The target was the thiol-disulfide oxidoreductase ResA from Legionellaceae: MKRLIPTFIYLLVLAITPFSTHAEALLKDTFGHNIPFSSLKGKWVFINYWASWCETCVDEIPEFNRFYKNHKNEAVALYAVNYDALPLPEQKLLIKKFNINYPNLLKDPAQDLQLGDITGVPVTFVFNPKGQLIKKLYGGQTAKTLEKVIAENRTS

The starting design was a 67-residue minibinder: EILIRLREVRRKKGGYSIYVRMFAIRRPDGKEYGYEVEYTIDGKEETMTFKRRKDAEFYFEKLLNKQ

Here is the predicted structure of the unmutated complex.
Amino acid sequence: MKRLIPTFIYLLVLAITPFSTHAEALLKDTFGHNIPFSSLKGKWVFINYWASWCETCVDEIPEFNRFYKNHKNEAVALYAVNYDALPLPEQKLLIKKFNINYPNLLKDPAQDLQLGDITGVPVTFVFNPKGQLIKKLYGGQTAKTLEKVIAENRTS
Amino acid sequence: EILIRLREVRRKKGGYSIYVRMFAIRRPDGKEYGYEVEYTIDGKEETMTFKRRKDAEFYFEKLLNKQ
Repeated sequence: MKRLIPTFIYLLVLAITPFSTHAEALLKDTFGHNIPFSSLKGKWVFINYWASWCETCVDEIPEFNRFYKNHKNEAVALYAVNYDALPLPEQKLLIKKFNINYPNLLKDPAQDLQLGDITGVPVTFVFNPKGQLIKKLYGGQTAKTLEKVIAENRTS
Repeated sequence: EILIRLREVRRKKGGYSIYVRMFAIRRPDGKEYGYEVEYTIDGKEETMTFKRRKDAEFYFEKLLNKQ
């Protein structure tokens, strides 16, 4: 007799598939620069969560500084995020105290980048040049371990 | 700072060895504390630090249920 609904249901299911919202995320650094996440396409992106009360986090900073220095003019971007989301003046004092030489984000990107709940530190999230989250690195990292993630996940 | 051991598990199952410890962290000034989970899986050592005990407990149990 009458078949009025089936096509609508199929179209509705197909319409919910594209949730690639990472390209629309807007990062904001501690200098007030807005960084659209889409502008980082073509780069490996590392987002490192840290806290001043985390000894392992503080101990790894020299290794992240070395990684940043070696790759900042290449297809790599590195950002730190203060787990406590401290006020900007306090973050600037800690960045100086701990000699953090790589950019820091003021706005926590976890929701916009769909990182899930950040319950412990240190943790480093790695995005490939296509903007896809490919790794979550728990615990302390070295410049070598960060470089290994790139080498092992390159299509060469 | 002072580390107070809360939990410790050493396990050898099949070809895997796992050693997991959880600590409370006490600072001399008494204002800040947290929790550490230190673990060795197949010779690799890692440390995670948490603000809340329940998050450290969850991570501790997750490591033990890996397999």

The site on ResA comprised loop residues W53, C54, Y83, D84, T119 to P122, G139 and G140, helical residues E55 and T56, and strand residue Y138. The binder's fourth strand lay along it, with a backbone hydrogen bond joining binder T49 to target V121.

All structures and outcomes here were model predictions, and experiments might show something different. Each design was made from the best one so far, called the parent, and its replacements were carried forward only if it outranked that parent.

## Design 1: E36K

The predicted effect of E36K was better target engagement than in the parent. On the binder's third strand, E36 had placed a negative charge near target E55. Lysine turned that likely repulsion into a salt bridge, and binder K51 gained another with target D84. Better charge matching probably explained the gain, and this design became the parent.

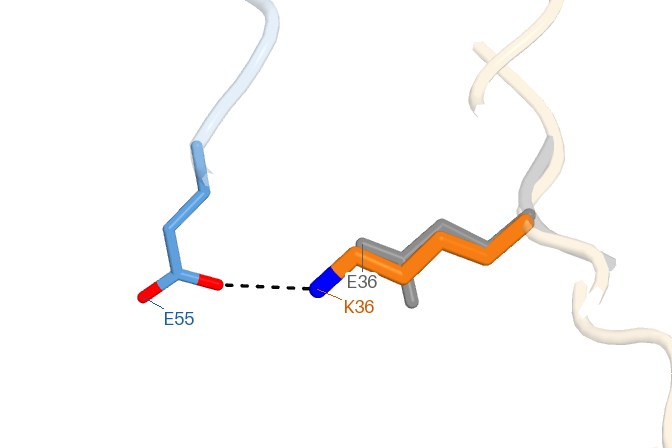
E36K beside target E55, with the old side chain in gray, the new one in orange and the target in blue. In every panel, a dashed line is a polar contact in that particular model; only those that persist from model to model count as bonds in the text.

## Design 2: M48I, K51H, Y59I and K62I

When M48I, K51H, Y59I and K62I were made together, predicted recognition of the target deteriorated sharply. In the parent, binder M48 had rested against target G120, V121, P122 and Y138, and binder K51 against target W53, Y83 and D84. Binder Y59 and, marginally, K62 had met target Y138. The new binder could not be placed reliably, and no single replacement could be blamed.

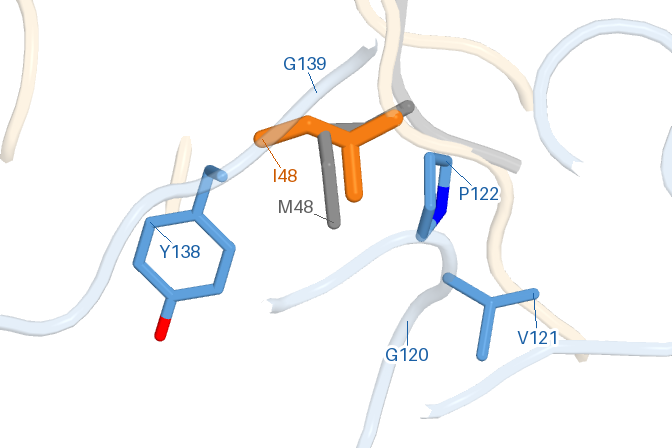
M48I with target G120, V121, P122, Y138 and G139.

## Design 3: D55H

With D55H under evaluation, the binder was predicted to hold about as tightly as the parent. Both side chains at this helix position lay against target T119, a neutral partner that apparently had no need of a negative charge. The parent kept D55.

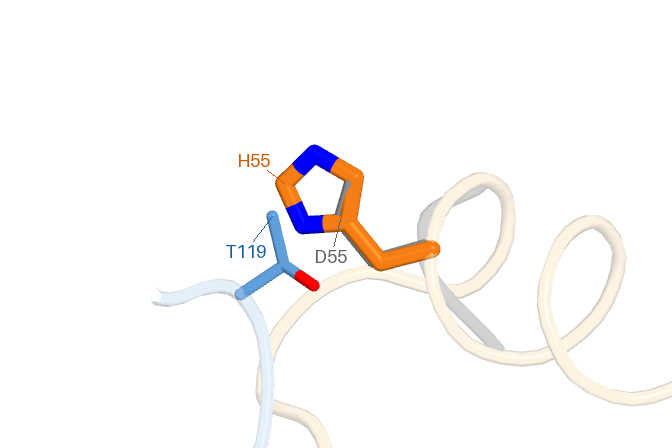
D55H next to target T119.

## Design 4: Y59E

The computed effect of Y59E was a large drop in engagement relative to the parent. Tyrosine on the binder's helix had packed against target Y138, whereas glutamate found no lasting contact. A small charged group was probably a poor substitute for a broad ring against this aromatic surface.

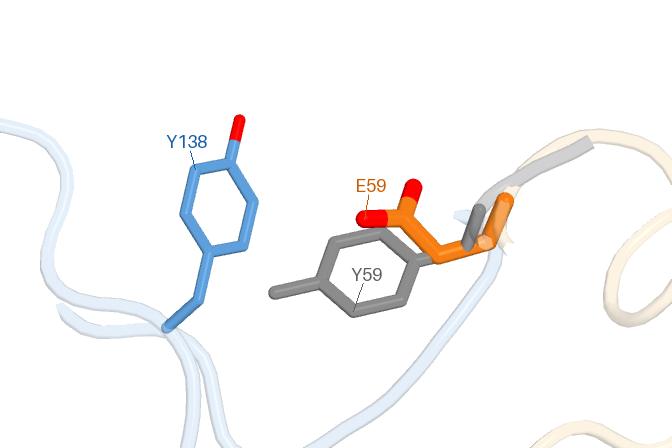
Y59E with target Y138.

## Design 5: K51Y

Once K51Y was made, modelled recognition fell far below the parent's. Lysine in this binder loop had touched target W53 and Y83 and formed a salt bridge with target D84. Tyrosine retained only the W53 contact, suggesting that a flexible, positively charged chain suited the spot better than a neutral ring.

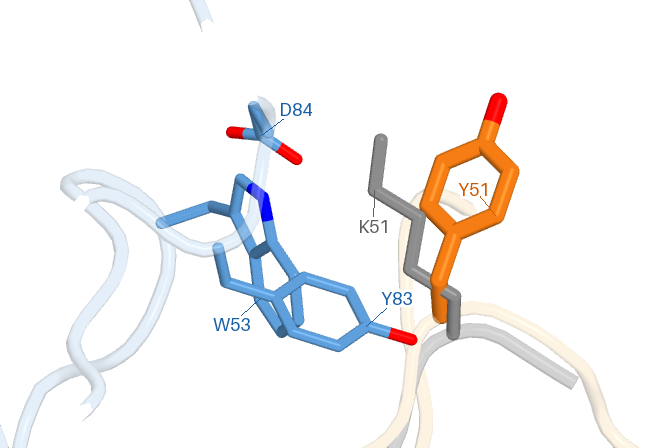
K51Y with target W53, Y83 and D84.

## Design 6: T49W, D55T, Y59F and K62R

The combination of T49W, D55T, Y59F and K62R gave a binder expected to be about as tight as the parent. On the fourth strand, W49 kept the backbone bond to target V121 and the contact with W53, added packing against target C54, E55, T56 and V121, and hydrogen-bonded to T56. On the helix, binder T55 and F59 still met target T119 and Y138 respectively, while binder R62 had no stable partner. The salt bridges from binder K36 and K51 disappeared, perhaps offsetting the gains, and the parent stayed unchanged.

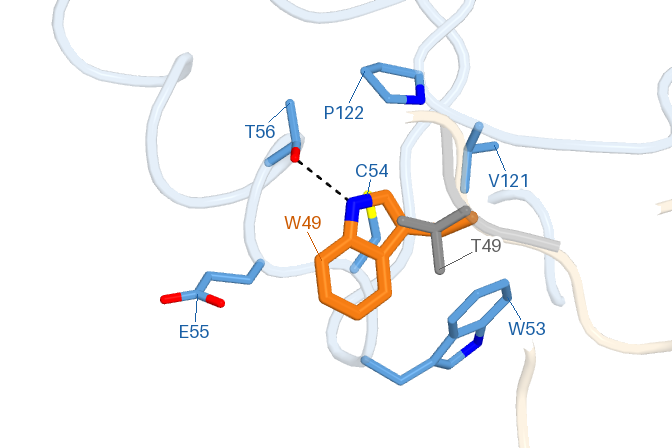
T49W with target W53 to T56, V121 and P122.

## Design 7: Y59Q

Predicted engagement with Y59Q was greatly reduced relative to the parent. The ring that had lain against target Y138 was gone, and no dependable binding arrangement emerged. Since glutamine is neutral, the earlier loss with glutamate probably reflected more than its charge.

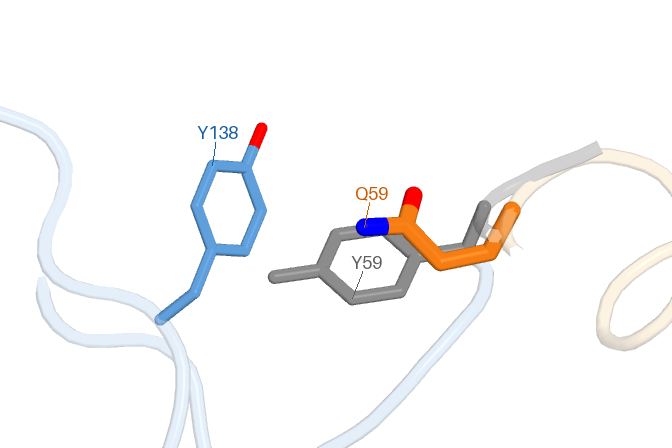
Y59Q with target Y138.

## Design 8: E46Q

When E46Q was introduced, computed recognition improved, and this design became the parent. The fourth-strand residue kept its hydrogen bond to the backbone of target G140 and now also packed against target G139. A neutral amide may have settled against this loop more easily, since it costs less to remove from water than a carboxylate.

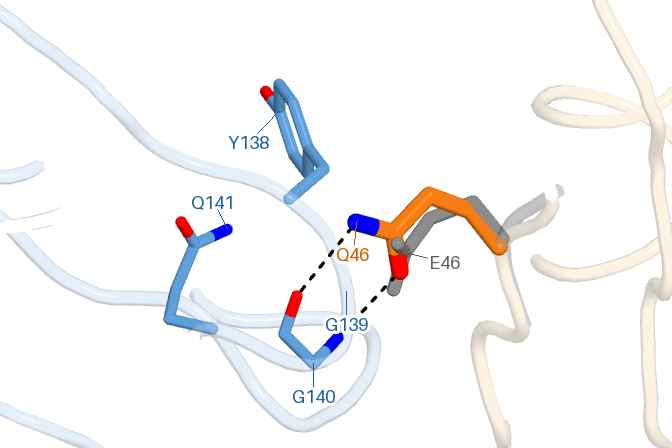
E46Q with target Y138, G139, G140 and Q141.

## Design 9: K51W

Next came K51W, and the result was predicted to bind far more loosely than the parent. In this parent's model, K51 had packed only against target W53. Tryptophan did likewise, but binder Y33 lost its own contact with that residue. The bulky ring may have disturbed its surroundings, although the contacts did not fully explain so large a drop.

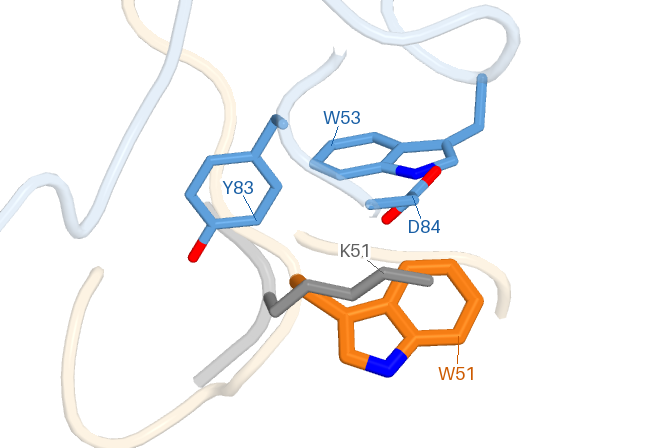
K51W with target W53, Y83 and D84.

## Design 10: M48W

The modelled effect of M48W was much poorer engagement than the parent's. Methionine had fitted against target G120 to P122 and Y138, and with tryptophan the binder's placement became uncertain. A large rigid ring probably could not follow this surface as a flexible chain did.

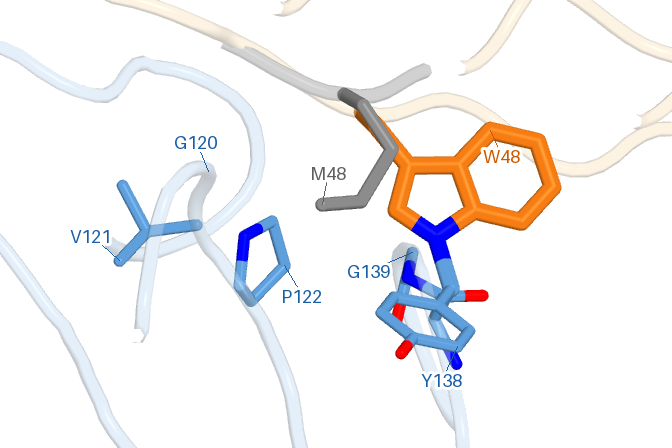
M48W with target G120 to P122, Y138 and G139.

## Design 11: G34I, Q46N, D55H and Y59W

With G34I, Q46N, D55H and Y59W in place, predicted recognition improved, and all four entered the new parent. On the third strand, I34 supplied a hydrophobic contact with target W53 where glycine had made no steady one. Binder N46 hydrogen-bonded to the backbone of target Y138, giving up target G139 and G140. Binder H55 stayed against target T119, and binder W59 against target Y138.

Elsewhere, binder R27 reached target W53 as binder Y33 left it, binder T49 met target C54, and binder K51 met target Y83. Binder E1 also no longer sat near the like charge of target E55. The gain could not be assigned to any one replacement.

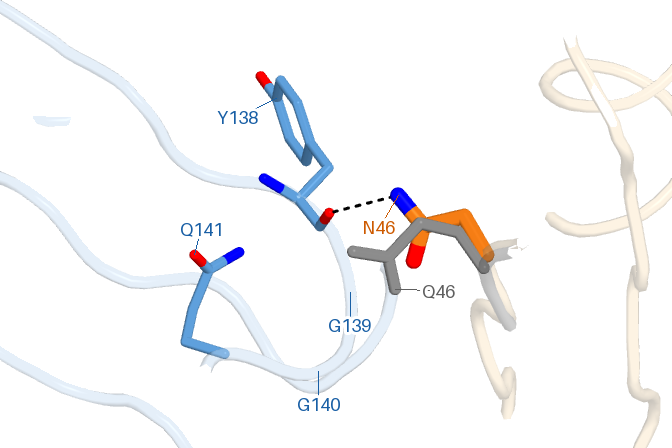
Q46N with target Y138 to Q141.

## Design 12: I34V, M48L, F50N and W59E

Evaluated together, I34V, M48L, F50N and W59E yielded far looser predicted binding than the parent. The old side chains had collectively covered target W53, T119 to P122 and Y138, and the new complex could not be modelled with confidence. Glutamate at binder position 59 had already been costly alone, but the other replacements may have contributed.

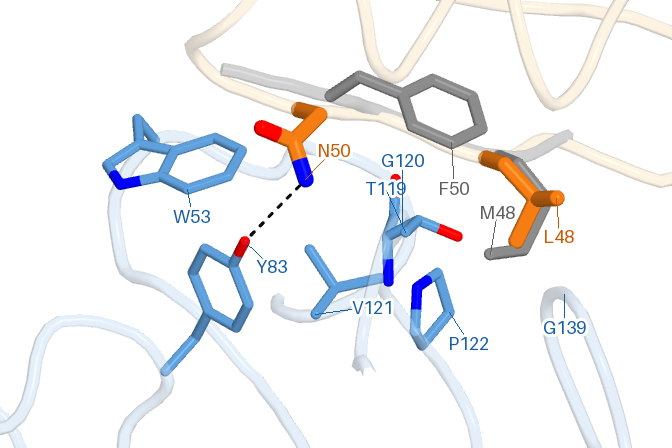
M48L and F50N with target W53, Y83, T119 to P122 and G139.

## Design 13: F50Q

The effect of F50Q on computed engagement was a steep decline from the parent. Phenylalanine on the fourth strand had pressed against target T119 and G120, whereas glutamine only grazed them and target W53. The salt bridge from binder K36 to target E55 also vanished, suggesting that the ring had helped seat the wider interface.

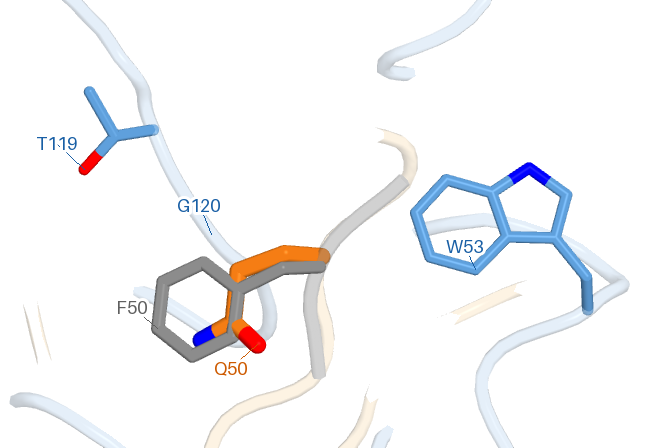
F50Q with target W53, T119 and G120.

## Design 14: I34L, K36A, K51H and H55Q

After I34L, K36A, K51H and H55Q were made, predicted recognition deteriorated greatly. Binder L34 and Q55 preserved the contacts with target W53 and T119 respectively. However, binder A36 could not pair with target E55, and binder H51 offered target D84 a hydrogen bond in place of a salt bridge. Binder N46 gained contacts with target G139 and G140, while binder T49 lost target C54. Losing both charge pairs was a plausible cause, though not an isolated one.

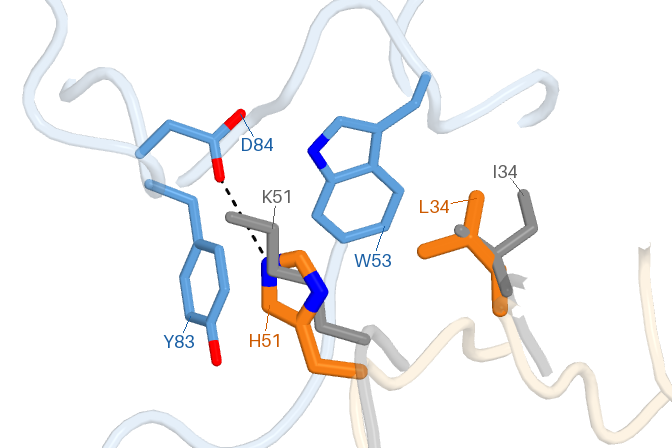
K51H and I34L with target W53, Y83 and D84.

## Design 15: M48W

M48W was evaluated again on the newer parent, and the binder was predicted to be looser than that parent. This time tryptophan kept methionine's packing partners and added hydrogen bonds to the backbone of target G120 and P122. The contacts did not explain the loss, a reminder that extra interactions need not mean a better fit.

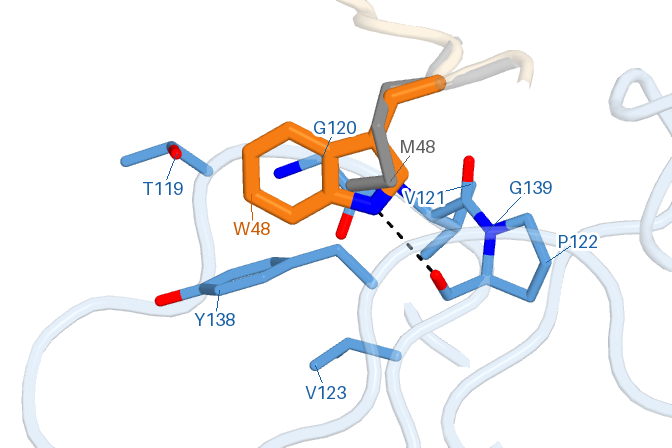
M48W with target T119 to V123, Y138 and G139.

## Design 16: T47V

When T47V was made, modelled recognition continued essentially unaltered, and the parent was retained. Both side chains on the fourth strand only brushed target T56, P122 and G139, so the threonine hydroxyl probably mattered little. A faint contact with target G140 lapsed, as did the packing of binder K51 against target Y83.

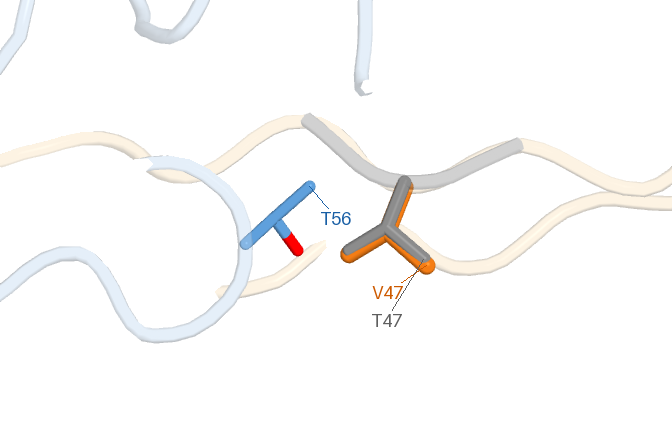
T47V with target T56.

## What the target favored

Design 11 was the best overall and ranked far above the start in predicted binding. It carried G34I, E36K, E46N (by way of glutamine), D55H and Y59W.

Its sequence was: EILIRLREVRRKKGGYSIYVRMFAIRRPDGKEYIYKVEYTIDGKENTMTFKRRKHAEFWFEKLLNKQ

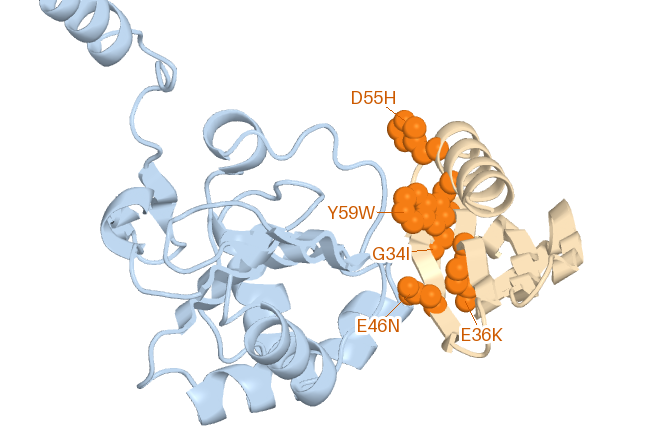
The final complex, with the target in pale blue, the binder in pale orange and side chains that differ from the start as orange spheres.

The predictions favored an interface built around the binder's fourth strand: flexible, hydrophobic M48 against target G120 to P122 and Y138, the backbone of residue 49 paired with target V121, and the ring of F50 against target T119 and G120. They also favored lysines at binder positions 36 and 51, facing target E55 and D84, and an aromatic residue at binder position 59 against target Y138. A neutral amide suited binder position 46, where it could hydrogen-bond to the target backbone. Hydrophobic contact from binder position 34 to target W53 may have helped, though it was never tested alone, and binder positions 47 and 55 appeared tolerant.

The changes to avoid, according to the predictions, were an acid at binder position 36, tryptophan at 48, a polar amide at 50, a large ring at 51, and glutamate or glutamine in place of the ring at 59.